# Side-chain replacements in a minibinder against an AraC family regulator

The binder covered a mostly helical surface of an AraC family transcriptional regulator from a Bacteroidota bacterium, where leucine, methionine and cysteine side chains lay among charged residues and adjoining loops. The 87-residue minibinder met this surface mainly through helices 1 and 3. All structures and binding effects described here were computed, not measured.

Target sequence: MNYSMNEYKTIYLQDMLCNCCKRLLQMLLKEDNIEYIKVDMGTIVFSLDVDNETINTFLKKNKFKQIEDKNKIIVEQIKIAVIELVHYANNNNSIIRNSDYLMEKIGKSYQQLSNIFSEHEDQTLEKFIIAHKIEKSKRLLIQNELTLSEIAFQMGYSSVQYLSNQFKKTTGQTVSEFKKMENPNIKALDEI

Starting binder sequence: MSDDDGRLLRPLRELAQEILKALVKALKKRRERGEDDSSTAEMRKLLKKLRKALDSDDDDDDREAELMRIFFRNPELIDEVFEEAEQ

The two are predicted to dock like this:
């Protein structure tokens, strides 16, 4: 049995970086009575029976930004993979290197992914990953259910000192200063 | 207000209403169990933000943007809320 994607139409969307986005897409597709095979973060898979005019009208009507450029699709896949690893993993993924996960999921070497990312984004892939880990650390600090050592381990840092240095470098605040704030600054996933 | 303004606003409001329903249900269950931890406090903050965004009289584009921002700021919490409401 051949699982070739030539039998399907895959649509890649920009900035659909959360599970709420999946729910929104499913709601809108149902409202317009458009059948789909699958909806994931950043993707909709249609059967070939759904014509391109129907798809294009749906995307324009709802202001979705379709990505058609191969390298821009890879950048979005990188962002989704980082978000999945850092924010949506139920278990701590500290034993899975970020580079190994990205290479396995996307099927390109880390150097290729890093180069493609840097060409299309205003930051390096490494800085992007760090920014997400720090944003998740902020959320864990607010929850106040883990020690700083446990947070460092969960985020894949070798020590509390590395986490603390990265936190200050990234946010401009120490962990202690952040914990004292009444209204801490939490970034949306698409702002990172 | 034009008919084509805020085309996503209605479905975003519908999703926000579904999240609110799940929040109320999850918070009720936590109250019955005597739970009042940091996660419960975050759920109450999310409830307040969503109600404020839904009651806003800003223009439709700003209302859409605020709802999307709330969703993107609370990705894990919203999943937790739906899971807990279904238990």
């Amino acid at each position: 049995m051949n699982y070739s994607m030539n039998e399907y139409k895959t649509i890649y969307l920009q900035d659909m970086l959360c599970n709420c986005c999946k729910r929104l897409l499913q709601m809108l597709l149902k409202e317009d009575n458009i059948e789909y095979i699958k909806v994931d973060m950043g993707t909709i898979v249609f059967s070939l029976d759904v014509d391109n005019e129907t798809i294009n009208t749906f995307l324009k009507k709802n202001k979705f930004k379709q990505i058609e450029d191969k390298n821009k699709i890879i950048v979005e896949q990188i962002k989704i993979a980082v978000i999945e690893l850092v924010h949506y993993a139920n278990n701590n993924n500290s034993i899975i290197r970020n580079s190994d996960y990205l290479m396995e999921k996307i099927g390109k070497s880390y150097q290729q992914l890093s180069n493609i990312f840097s060409e299309h984004e205003d930051q390096t892939l490494e800085k992007f990953i760090i920014a997400h880990k720090i944003e998740k650390s902020k959320r864990l600090l607010i929850q106040n259910e883990l020690t700083l050592s446990e947070i460092a381990f969960q985020m894949g840092y070798s020590s509390v000192q590395y986490l603390s240095n990265q936190f200050k470098k990234t946010t401009g605040q120490t962990v202690s200063e952040f914990k004292k704030m009444e209204n801490p600054n939490i970034k949306a996933l698409d702002e990172i | 207000m034009s008919d084509d303004d805020g085309r996503l606003l209605r479905p975003l409001r519908e999703l926000a209403q579904e999240i609110l329903k799940a929040l109320v249900k999850a918070l009720k269950k936590r109250r019955e169990r005597g739970e009042d931890d940091s996660s419960t406090a975050e759920m109450r903050k999310l409830l307040k933000k969503l109600r404020k965004a839904l009651d806003s009289d800003d223009d439709d584009d700003d209302r859409e943007a605020e709802l999307m921002r709330i969703f993107f700021r609370n990705p894990e919490l919203i999943d937790e809320v739906f899971e807990e409401a279904e238990q």

Each trial made replacements in the baseline, meaning the best binder up to that point.

Trial 1. Consider L15N, in helix 1, where leucine rested against target C20, R23 and M27. Predicted affinity fell far below the baseline's. No reliable bound arrangement emerged, probably because a polar amide suited this largely nonpolar patch poorly.

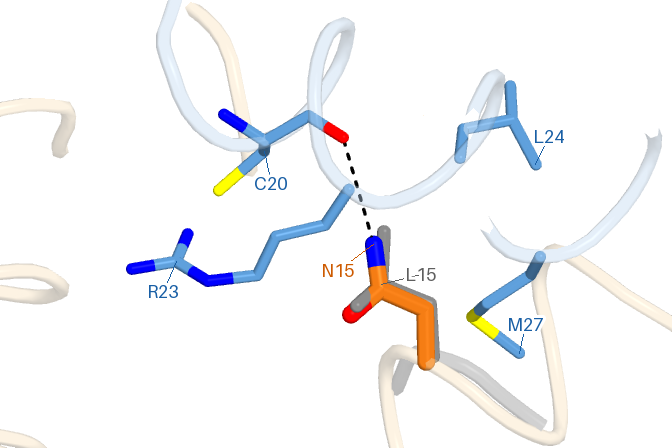
L15N beside target C20, R23, L24 and M27, with the old side chain gray, the new one orange and target residues blue. The close-ups each come from a single predicted structure, whose polar contacts are dashed; the discussion ignores those that don't recur across predictions.

Trial 2. F72R replaced a helix 3 ring that touched target L17, C18, C21, A188 and D190. Modelled binding was about the same, and the baseline stayed. Arginine kept the backbone hydrogen bond to target L189, adding a salt bridge to D190 and a hydrogen bond to the D15 backbone. These polar contacts apparently offset the lost packing.

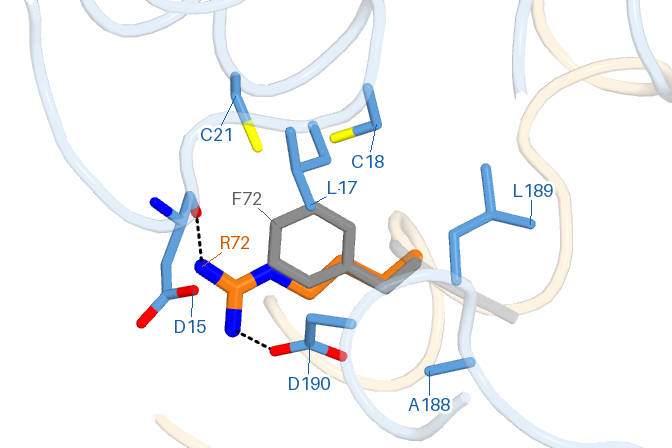
F72R among target D15, C18, C21, L189 and D190.

Trial 3. G6Y/E42K/P75V changed a loop glycine without a steady partner, a helix 2 glutamate against target I142, and a helix 3 proline against target Y88 and L189. According to the prediction, the binder became far worse at holding the target. With no dependable complex to inspect, the loss could not be assigned to one replacement.

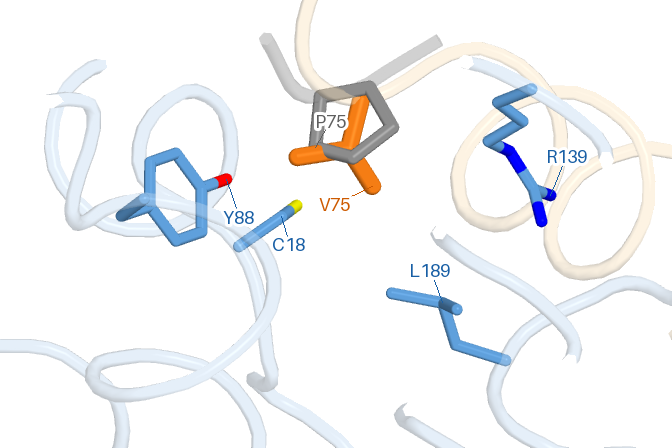
P75V near target C18, Y88, R139 and L189.

Trial 4. R73K/E76D altered helix 3, where the arginine hydrogen-bonded with target R139 and I186 and touched A188, and the glutamate paired with target K136. The mutant was expected to bind more avidly and became the baseline. Both shorter side chains kept their charges and partners, while binder S38 lost a hydrogen bond to target Q143, so the contacts did not explain the gain.

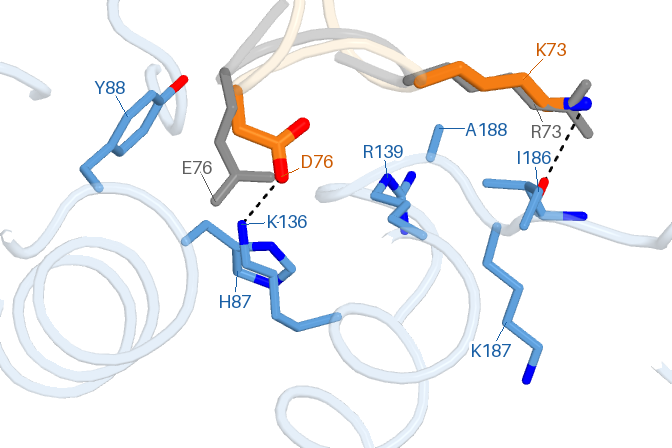
R73K/E76D with target K136, R139, I186 and A188.

Trial 5. Consider D4R/S38M/F82N: the loop aspartate had no steady contact, the helix 2 serine touched target Q143, and the helix 3 phenylalanine lay against target R23. Computed affinity was lowered. Binder R4 found no partner, M38 met target I142, and N82 lost hold of target R23. Losing the ring's packing was a plausible but unisolated cause.

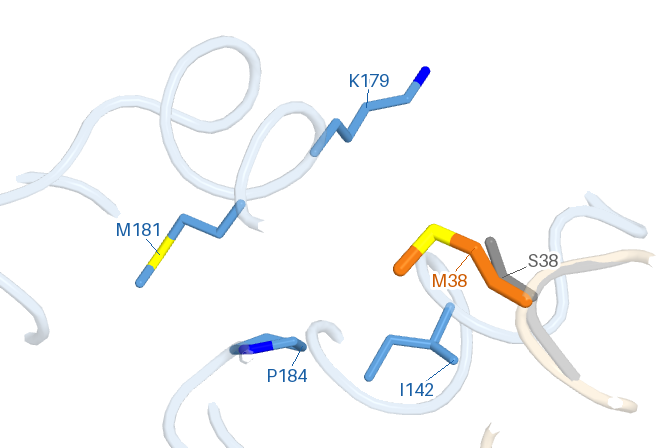
S38M near target I142, K179, M181 and P184, with the old binder overlaid on the new pose.

Trial 6. G6A/E42S/F82R replaced the free loop glycine and the residues touching target I142 and R23, respectively. The set made predicted binding far worse, and no convincing complex formed. Arginine at binder position 82 may have repelled target R23, although the other replacements could also have contributed.

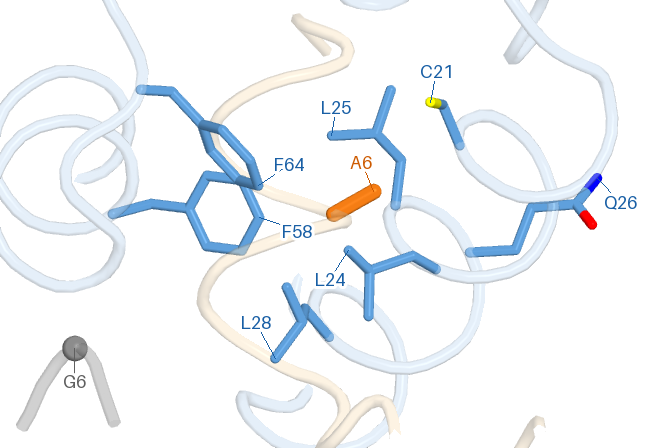
G6A overlaid on the earlier design's pose, with target L24, L25, L28 and F58.

Trial 7. F71M replaced a helix 3 ring resting on target C20. According to the prediction, it left the binder worse at holding the target. Methionine still reached C20, so the partner was unchanged; perhaps a flexible chain covered it less well than a flat, rigid ring.

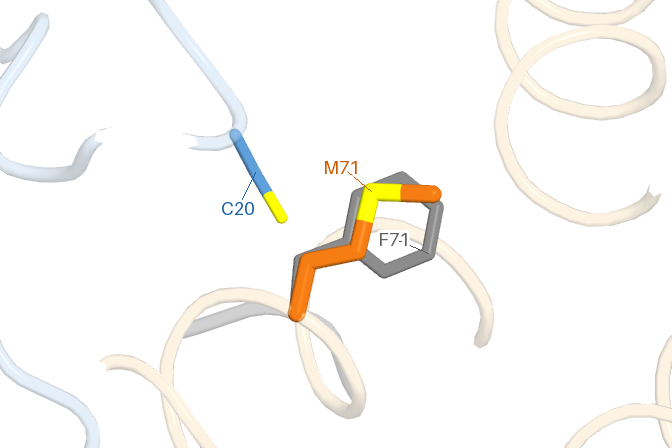
F71M beside target C20.

Trial 8. P75F replaced the proline lying against target Y88 and L189. This mutant was expected to bind more avidly and was carried forward. Phenylalanine kept both partners and added target H87. Nearby contacts shifted: binder D79 gained a hydrogen bond to target Y88, while binder D76 lost its salt bridge to target K136. The large ring probably filled this partly aromatic site better.

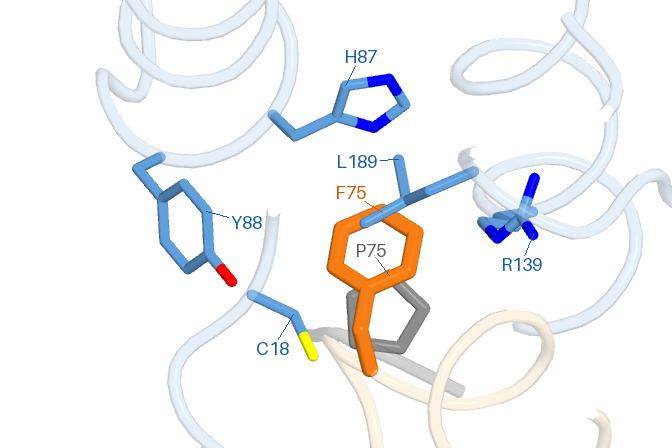
P75F with target H87, Y88 and L189.

Trial 9. Consider P11I, at a helix 1 proline touching target L24 and L28. Predicted affinity was raised, making this the new baseline. Isoleucine contacted target M27, L28 and E31, and binder L15 now reached target L24. Salt bridges also appeared from binder R7 and D61 to target D32 and K63, respectively. Added nonpolar bulk and a more regular helix may both have helped.

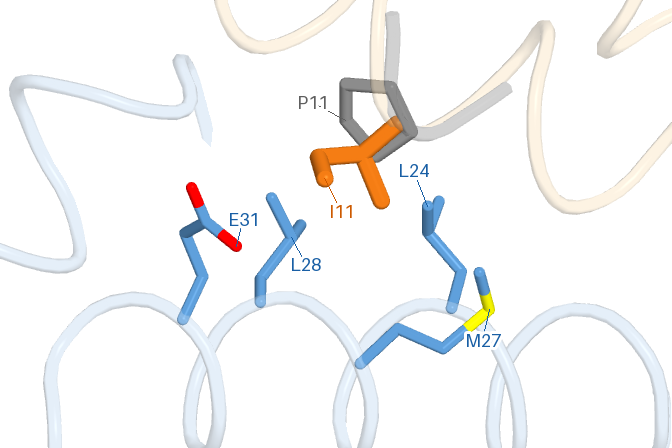
P11I among target L24, M27, L28 and E31.

Trial 10. R7H/F75M/D76E changed an arginine paired with target D32 and close to K61, the ring against target H87, Y88 and L189, and an aspartate now paired with target R139. Together they made modelled binding far worse. Histidine touched target E31 and K61, methionine traded target H87 for C18, and glutamate paired with target K136. Binder F72 also lost its backbone hydrogen bond to target L189. Disruption around the missing ring was one possible cause.

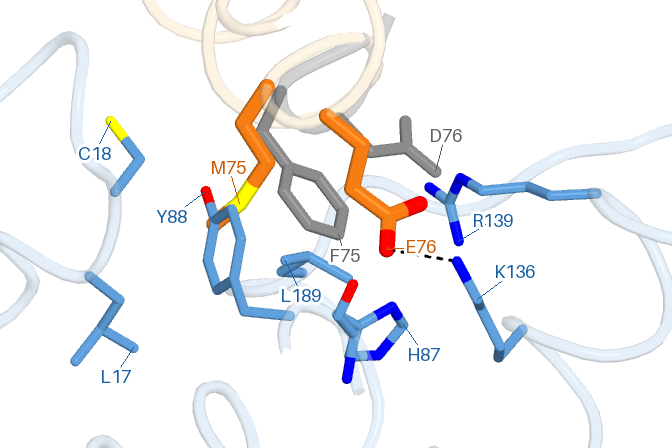
F75M/D76E with target H87, Y88, K136, R139 and L189.

Trial 11. R10L/F72Y replaced a helix 1 arginine paired with target E31 and the ring against target C18, C21 and A188 through D190. The prediction had the binder holding on about equally well, so the baseline stayed. Leucine made no lasting contact, while tyrosine kept the packing and hydrogen-bonded to the target D15 backbone. The two effects may have been small or may have cancelled.

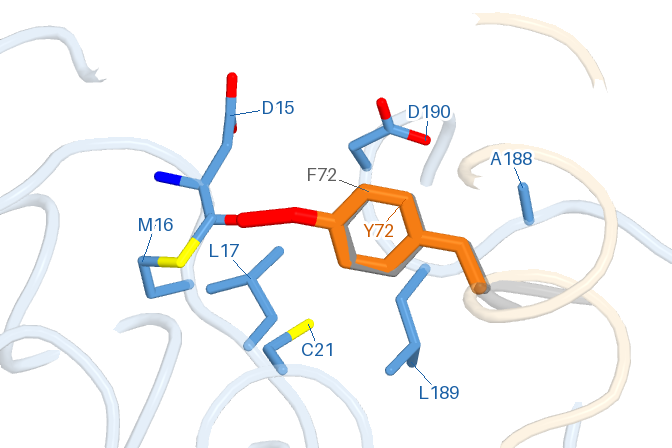
F72Y near target D15, C21, A188, L189 and D190.

Trial 12. D4L/R10L/E42P changed residues that, respectively, grazed target K61, paired with E31 and leaned on I142. The mutant was expected to bind about as the baseline did and was not kept. The K61 and I142 contacts persisted, and binder R7 took over the salt bridge to target E31, possibly compensating for the missing arginine.

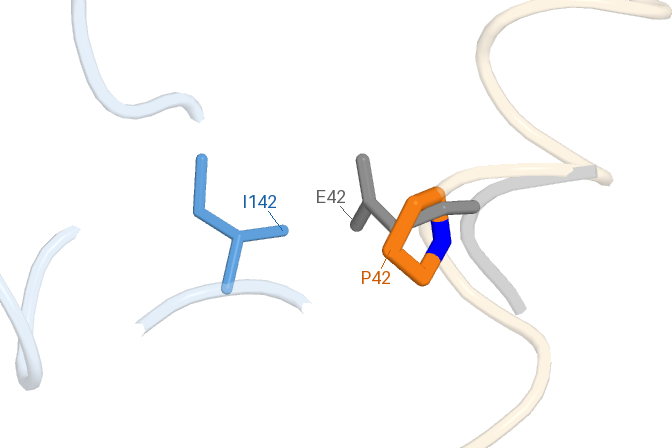
E42P beside target I142.

Trial 13. Consider E18L/F75L/D76E: the helix 1 glutamate brushed target M27, the ring met target H87, Y88 and L189, and the aspartate paired with target R139. Computed affinity dropped sharply, leaving no trustworthy complex. As in trial 10, loss of the ring came together with D76E, so their effects could not be separated.

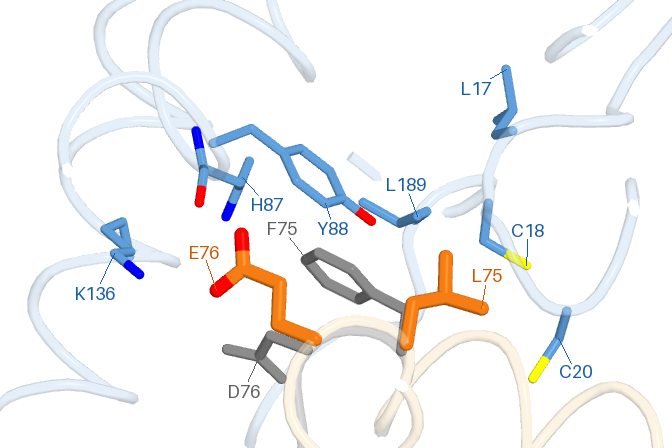
F75L/D76E overlaid on the earlier design's pose, with target H87, Y88, K136 and L189.

Trial 14. R7T/R69H/F72R replaced the helix 1 arginine by target D32 and K61, a helix 3 arginine skimming target A188 and E191, and the ring against target C18, C21 and A188 through D190. The set improved predicted binding and became the baseline. Threonine touched target K61, histidine stayed peripheral, and the new arginine bonded to target D15, L189 and D190 as in trial 2. Relief of repulsion near target K61 may have helped, but R7H had not rescued trial 10, and no single replacement could be credited.

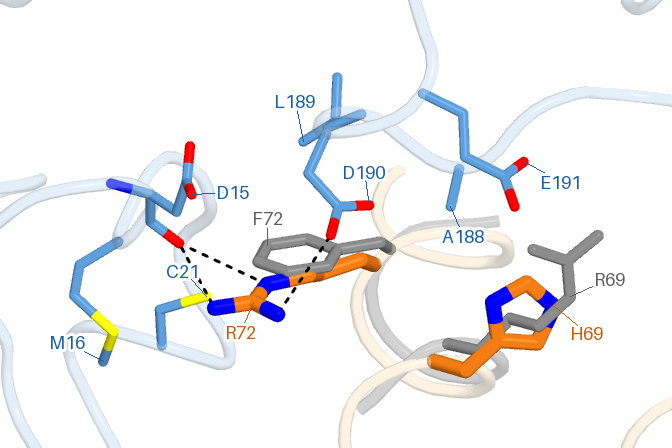
R69H/F72R with target D15, A188, L189, D190 and E191.

Trial 15. L12M replaced a helix 1 leucine resting on target L24. According to the prediction, the binder held the target about as well as before, and leucine was retained. Methionine also touched L24, suggesting that either nonpolar side chain could serve there.

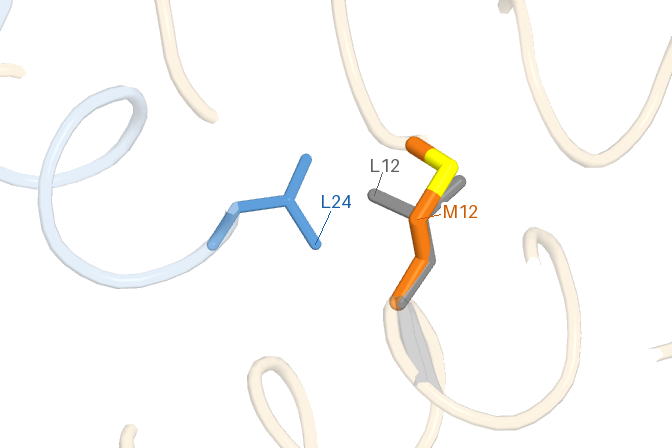
L12M beside target L24.

The best design came from trial 14 and carried R7T/P11I/R69H/F72R/R73K/P75F/E76D. It was predicted to bind far better than the starting binder, with a confidently modelled interface.

Final binder sequence: MSDDDGTLLRILRELAQEILKALVKALKKRRERGEDDSSTAEMRKLLKKLRKALDSDDDDDDREAELMHIFRKNFDLIDEVFEEAEQ

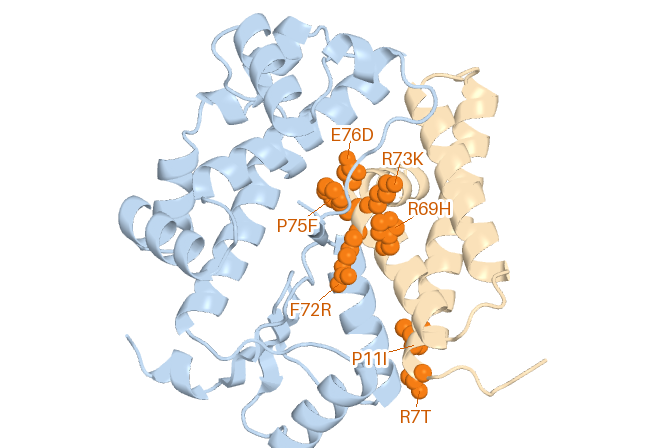
The final complex, with the target pale blue, the binder pale orange and side chains differing from the start as orange spheres.

Overall, the predictions favored nonpolar side chains at binder positions 11, 12 and 15, covering target C20, L24, M27 and L28. On helix 3 they favored phenylalanine at 71, against target C20, and at 75, against target H87, Y88 and L189. Keeping binder F82 against target R23 also appeared useful, though it was changed only in combinations. Binder position 72 accepted phenylalanine, tyrosine or arginine, each able to keep the backbone bond to target L189. The binder's K73/D76 pair and T7/H69/R72 set were favored as groups.

The predictions argued against proline at binder position 11, a small polar residue at 15 and methionine at 71. Less certainly, they disfavored valine, methionine or leucine at 75, each of which was tried only alongside other replacements.